# Design review of a nanobody against a Methanosarcina ArsR-family regulator

The nanobody covers a mostly helical surface on an ArsR-family transcriptional regulator from Methanosarcina. Exposed hydrophobic side chains lie among polar and charged ones, and nearby loops and a little strand complete the site.

Target sequence: MKKYIFTAFAVGMMRSNLITILLSSEKRTNLLILLKEKPRTIEEINNELDTNSVAILPQLKKLKENGLVIQEKKIYKLSLLGKIIVRKMDSLVKAFRRLENDCK

Starting nanobody: QVQLQESGGGSVQAGGSLRLSCVASGSIFEISTTDWYRQAPGKQRELVAGISSNGRTRYGDFVKGRFTISRDNAKNTVYLQMDSLKPEDTAVYYCAAAASTEDDYYDVYWGHGTQVTVSS

A model of the two together, with the target as the first chain:
């Protein structure tokens, strides 16, 4: 009854959450860009982003829960989905710039 | 399975000192960092100090050399020495740790907080 309506709302929130994850946090965006370059340990991430594990682990957990990052032992890397989404984001930004120029 | 217990809070006059302790217990495989955060009423929680497993320290900008974080690995205890305390340091101070209870998988654990009150 109301359970399955709430479940459908939660699924819709998961898709909105992916867009939010990609666009709403500079830390998460920088994480994705950093991991696009190569897989890294938590210590490498902390050093490159000038952060600490308490601050960054919740961000990594969100990316893992949403299927964008995978962890193999101490190594974090983009999943296949993560690589595709980051590449599409970059292509989309370039397409918007071309569209703006053409509409002049 | 990781528990953090803060202690050493209390009331002190401006210019005074307090030493906070954070004891970690439970099924701990490895601790990556241990931090102190603080939160005053109506304000956002902010980093006070942090110490990593390799001994590197970080401090919030407002600390300006007044606080010192240290660690005793034998006791799984992290200390925050707070000197030259000001009324604006009045807050609940929280210990937080990034720790694993199984190999290679970290999570964040929080203590319950200890009140620090600095009177004019």
């Amino acid at each position: 009854m109301k359970k399955y309506i709430f479940t459908a709302f939660a699924v819709g929130m998961m898709r909105s959450n992916l867009i939010t994850i990609l666009l709403s946090s500079e830390k998460r965006t920088n994480l994705l860009i950093l991991l696009k370059e190569k897989p890294r340990t938590i210590e490498e991430i902390n050093n490159e982003l000038d952060t600490n594990s308490v601050a960054i682990l919740p961000q990594l957990k969100k990316l893992k829960e949403n299927g964008l990052v995978i962890q193999e032992k101490k190594i974090y890397k983009l999943s296949l989905l993560g690589k595709i989404i980051v590449r599409k984001m970059d292509s989309l930004v370039k397409a918007f710039r071309r569209l703006e120029n053409d509409c002049k | 399975q990781v528990q953090l217990q803060e202690s050493g809070g209390g009331s002190v006059q401006a210019g005074g000192s307090l030493r906070l302790s954070c004891v970690a217990s439970g099924s701990i495989f490895e601790i990556s960092t241990t931090d102190w955060y603080r939160q005053a009423p109506g304000k956002q929680r902010e980093l006070v100090a942090g110490i990593s497993s390799n001994g590197r320290t970080r401090y919030g900008d407002f600390v300006k050399g007044r606080f010192t974080i240290s660690r005793d690995n034998a006791k799984n205890t992290v200390y925050l020495q707070m000197d030259s305390l000001k009324p604006e340091d009045t807050a609940v101070y929280y210990c937080a740790a990034a720790a694993s209870t199984e190999d290679d998988y970290y999570d964040v654990y929080w203590g319950h907080g200890t009140q620090v009150t600095v009177s004019s």

Numbering is sequential along each chain and follows no antibody scheme. At the start, the binder's CDR1 meets target N52, S53, V54 and K74, while CDR2 reaches target D50. CDR3 spreads over target I42, S53, V54, L57, Q71, K73 and K74, and the binder's framework residues Y37 and W110 rest against target V54.

Every structure and binding effect described here is computed, not measured. Each step makes one substitution in the reference, meaning the best design so far.

1. D35Y versus the starting reference: predicted binding is far weaker. In CDR1, the aspartate hydrogen-bonds to target N52 and lies against target V54. The tyrosine variant cannot be placed on the target reliably, so its contacts are unknown, though a large ring may fit poorly where a short polar group served. The reference stands.

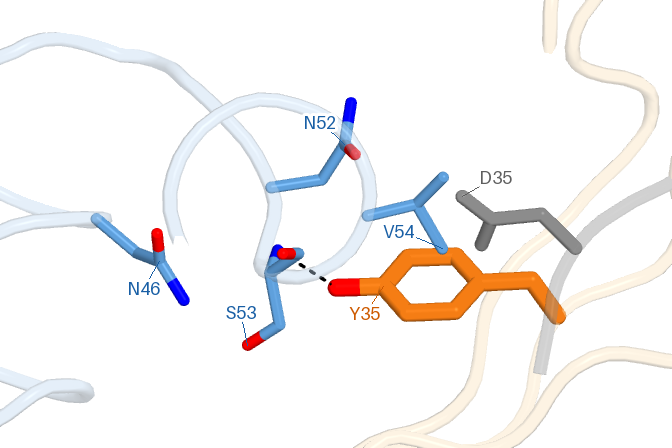
D35Y, with the old side chain in gray, the new one in orange, and target N46, N52, S53 and V54 in blue. Dashes in these pictures mark polar contacts in a single prediction; a bond that most other predictions lack is treated as absent in the text.

2. Predicted affinity for the target following A97M is about maintained. This CDR3 position only grazes target V54 with either side chain, which may explain the tolerance. Elsewhere, binder T33 gains contact with target N52 and a hydrogen bond to the V54 backbone, while binder D104 leaves target K74. The substitution is not kept.

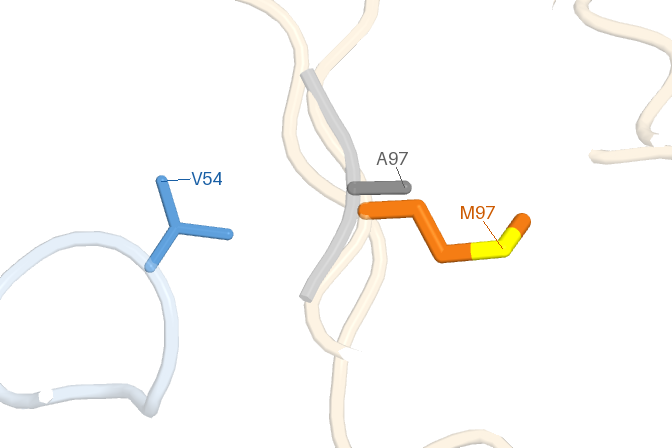
A97M beside target V54.

3. What D104Y produces is tighter predicted binding. The CDR3 aspartate lies against target K73 and K74 and has a backbone hydrogen bond to target Q71. Tyrosine retains only the K74 contact, and binder E30 loses its salt bridge to that lysine. An aromatic ring can sit well along a lysine's hydrocarbon stem, but the contacts do not clearly explain the gain. D104Y enters the reference.

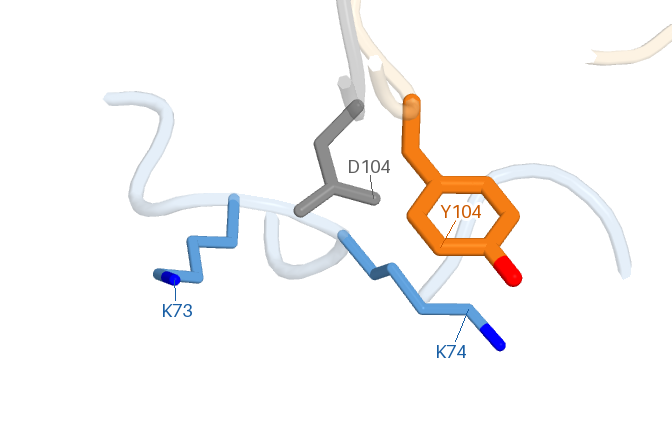
D104Y with target K73 and K74.

4. D35L seems to hurt predicted binding severely. Leucine cannot make the aspartate's hydrogen bond to target N52, and the variant yields no dependable bound structure. Losing that polar pairing is a plausible cause, although there are no new contacts to inspect. D35 stays.

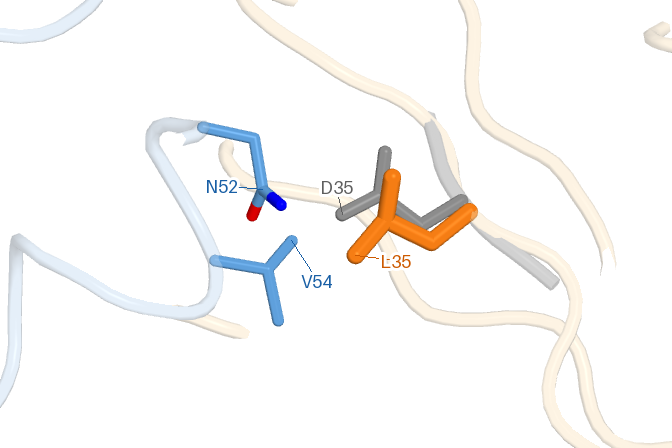
D35L near target N52 and V54.

5. Against the reference, S32N is predicted to bind more strongly. The CDR1 serine hydrogen-bonds to target S53, and asparagine keeps that bond while adding another to target E43. Its longer amide side chain apparently spans the gap between these helical residues. S32N is carried forward.

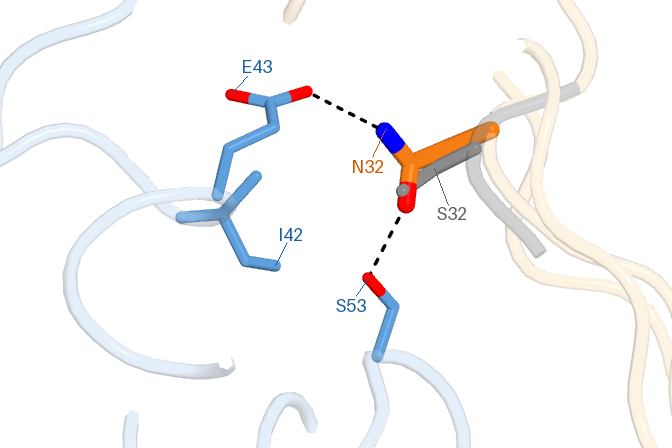
S32N with target I42, E43 and S53.

6. Modelled affinity increases following T33S. Without the threonine's methyl group, this CDR1 residue goes from resting on target S53 to merely brushing it. Binder Y37 gains a hydrogen bond to target N52, while binder Y106 loses contact with target I42. The smaller side chain may let the binder settle more favorably around N52. T33S joins the reference.

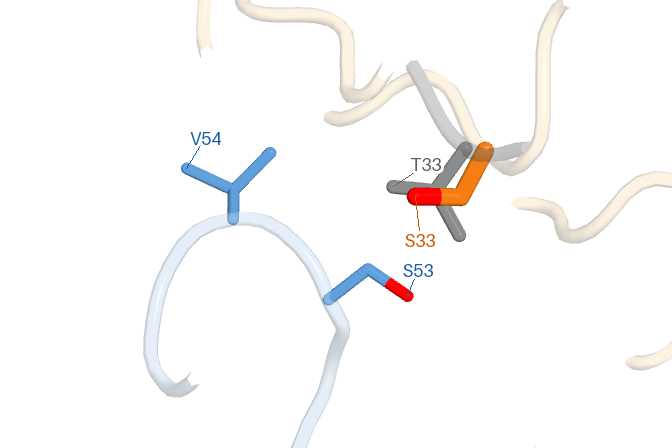
T33S beside target S53 and V54.

7. Y105R produces essentially unaltered binding in the prediction. The CDR3 tyrosine lies against Q71 on the target's strand, whereas arginine makes only marginal contact there. The long arginine side chain may compensate in some way the contacts do not reveal. The reference keeps Y105.

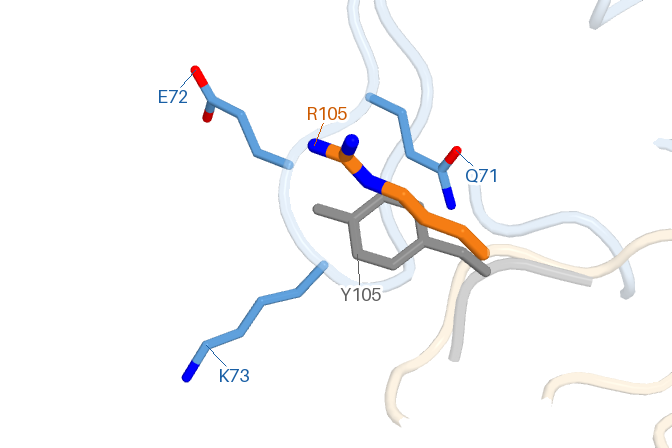
Y105R with target Q71, E72 and K73.

8. Y105V appears to hurt computed binding. Valine scarcely reaches target Q71, though binder V108 picks up contact with target P58. Arginine also loosens the Q71 contact and carries no clear cost, so that loss alone is an inadequate explanation. A short, branched residue may suit this part of CDR3 less well. The substitution is dropped.

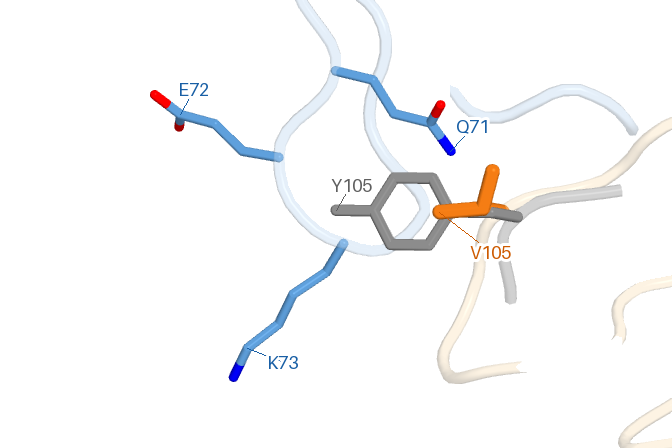
Y105V with target Q71, E72 and K73.

9. D35G versus the reference: weaker, as modelled. Glycine gives up the hydrogen bond to target N52 and has no stable contact of its own. Binder R58 also loses its hold on target T51. Binder Y106 and V108 gain contact with target I42 and P58 respectively, which apparently does not offset the losses along the target loop. The reference is unchanged.

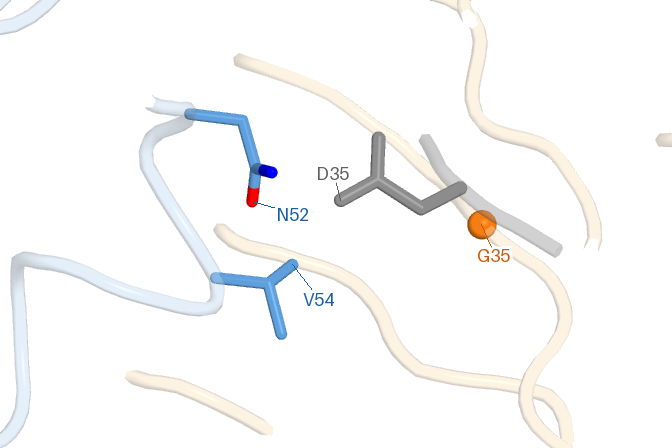
D35G near target N52 and V54.

10. Expected affinity decreases following D35S. Serine only skims target N52 and V54, without the aspartate's hydrogen bond, and binder R58 loses its bond to the target T51 backbone. Polarity alone seems insufficient, perhaps because a hydroxyl lacks the reach and charge of a carboxylate. D35 is retained.

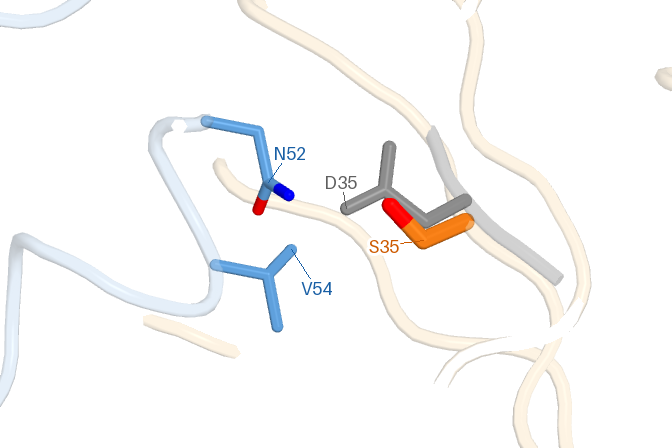
D35S near target N52 and V54.

11. What R58Y produces is tighter modelled binding. In the current reference, this CDR2 arginine hydrogen-bonds to the backbone of target D50 and T51 and leans on T51. Tyrosine instead lies against target N52. A fairly rigid ring covering N52 may be worth more than hydrogen bonds from a flexible, strongly hydrated side chain. R58Y becomes part of the reference.

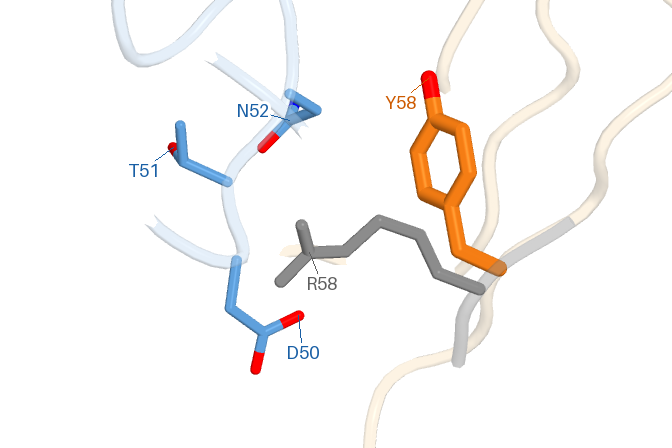
R58Y with target D50, T51 and N52.

12. N32R seems to hurt predicted binding. Arginine replaces the hydrogen bonds to target E43 and S53 with a salt bridge to E43 and contact with I42. Binder D107 also gains a salt bridge to target K61, and binder V108 meets target P58. However, binder E30 loses its salt bridge to target K74, and binder D35 its hydrogen bond to target N52. The longer residue probably shifts the interface, and it is not kept.

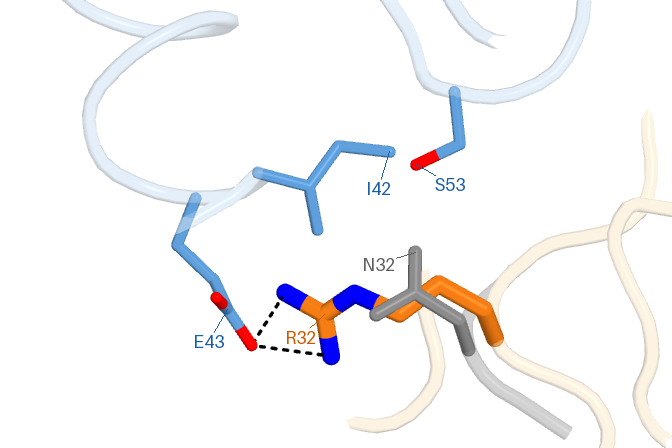
N32R with target I42, E43 and S53.

13. Compared with the reference, N32S is computed to bind more weakly. Restoring the original serine preserves the hydrogen bond to target S53 but removes the one to target E43. No other contact changes, which supports the inference that reaching both is the asparagine's advantage. N32 stays.

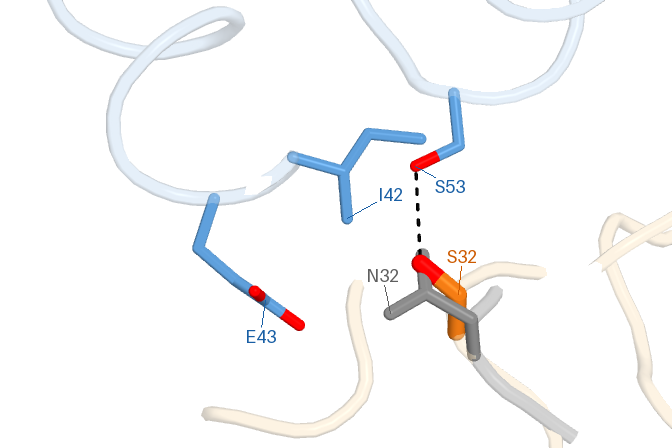
N32S with target I42, E43 and S53.

14. Predicted affinity falls following N32K. Lysine lies against target I42 and E43 and forms a salt bridge with the latter, but the hydrogen bond to target S53 disappears, as does the one from binder D35 to target N52. As with arginine, matching the target's charge seems a poor trade for these bonds. The reference stands.

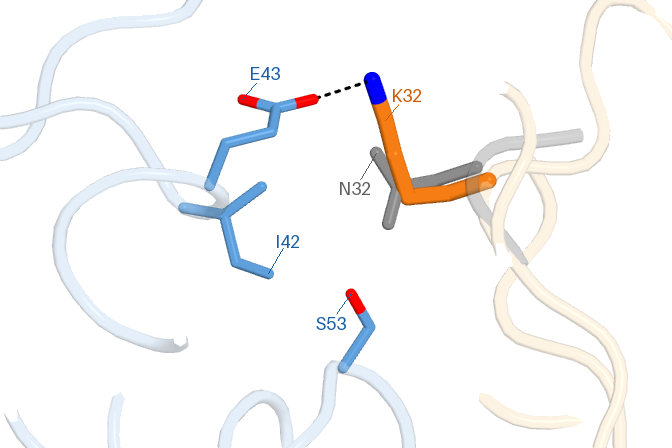
N32K with target I42, E43 and S53.

15. Y106K produces far weaker predicted binding. Both residues at this CDR3 position contact target L57, but lysine brings a charge toward a hydrophobic side chain that an aromatic ring probably covers better. Binder D35 and Y37 also lose their hydrogen bonds to target N52, while binder V108 gains contact with target P58. Y106 is retained.

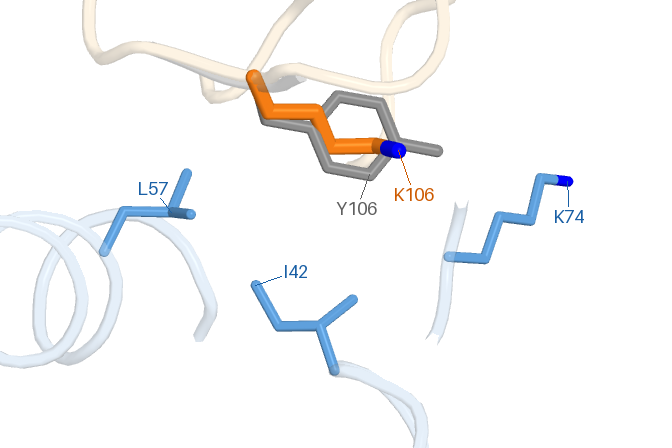
Y106K with target I42, L57 and K74.

16. Y106E appears to hurt modelled binding greatly. Glutamate still contacts target L57, binder D107 forms a salt bridge with target K61, and binder V108 reaches target P58, but binder D35 loses its hydrogen bond to target N52. Since either charge is costly, the likelier cause is loss of the neutral ring beside L57. The substitution is set aside.

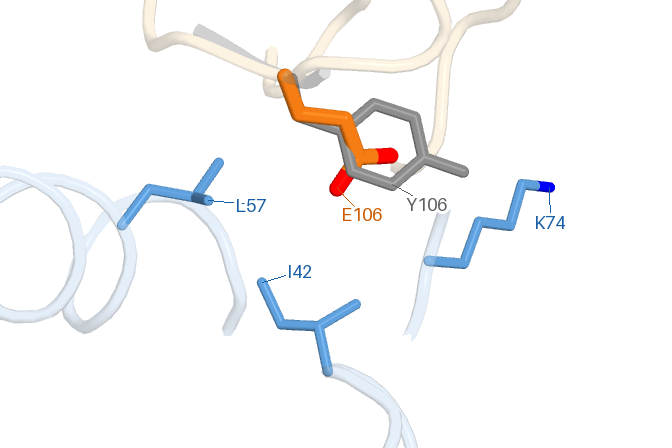
Y106E with target I42, L57 and K74.

17. N32V versus the reference: weaker in the prediction. Valine only brushes target E43 and S53, and its side chain can hydrogen-bond to neither. This fits the idea that the position works best when it links them. N32 remains.

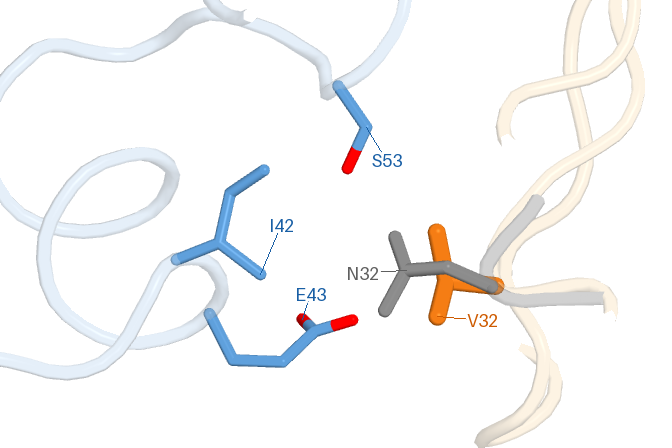
N32V with target I42, E43 and S53.

18. Computed affinity decreases following D35I. Isoleucine rests against target N52 and V54 but cannot supply the hydrogen bond to N52. Binder Y37 loses its own bond to that residue, binder E30 its salt bridge to target K74, and binder W110 its contact with target V54. Hydrophobic contact seems unable to replace the polar pairing, and the reference keeps D35.

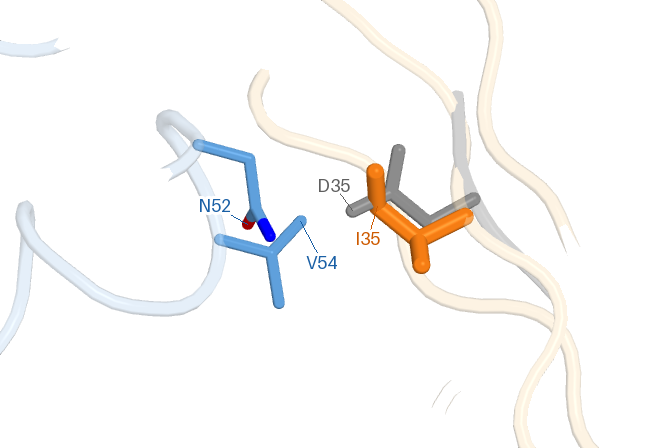
D35I near target N52 and V54.

The best design overall is the reference set at step 11, which carries S32N, T33S, R58Y and D104Y. It is predicted to bind far better than the starting nanobody, and its interface is modelled with confidence.

Final nanobody: QVQLQESGGGSVQAGGSLRLSCVASGSIFEINSTDWYRQAPGKQRELVAGISSNGRTYYGDFVKGRFTISRDNAKNTVYLQMDSLKPEDTAVYYCAAAASTEDYYYDVYWGHGTQVTVSS

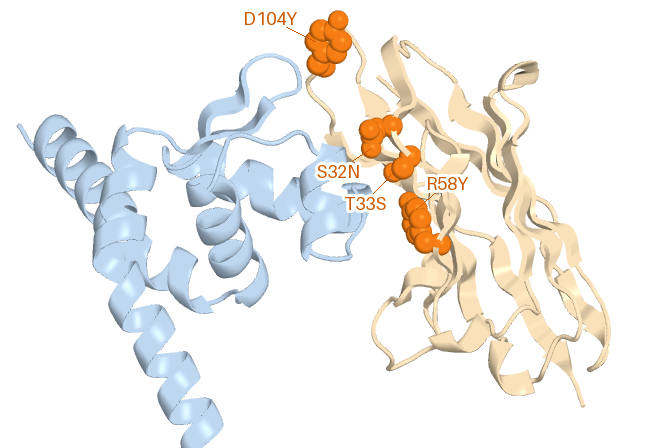
The whole final complex, with the target in pale blue, the binder in pale orange, and side chains that differ from the start as orange spheres.

The predictions favor a binder that combines short, well-placed polar side chains with hydrophobic cover. Around target N52, that means hydrogen bonds from binder D35 and Y37, with a tyrosine at binder position 58 alongside. Asparagine is preferred at binder position 32, where it links target E43 and S53, and serine is preferred to threonine at 33. Binder Y106 and V108 cover target L57, while binder Y37, A96, V108 and W110 surround target V54, although of these only Y106 is tested by substitution. Tyrosine is also favored over aspartate at binder position 104. In the final model it lies against target K73 and K74 with a backbone hydrogen bond to target Q71, and binder E30 again pairs with K74.

The predictions argue against replacing binder D35, whether with something smaller, hydrophobic or aromatic, and strongly against either charge at binder position 106. They also disfavor long basic residues, serine or valine at 32, and valine at 105, where arginine is tolerated. A new salt bridge is not enough to recommend a variant, particularly when the hydrogen bond from binder D35 to target N52 is lost with it.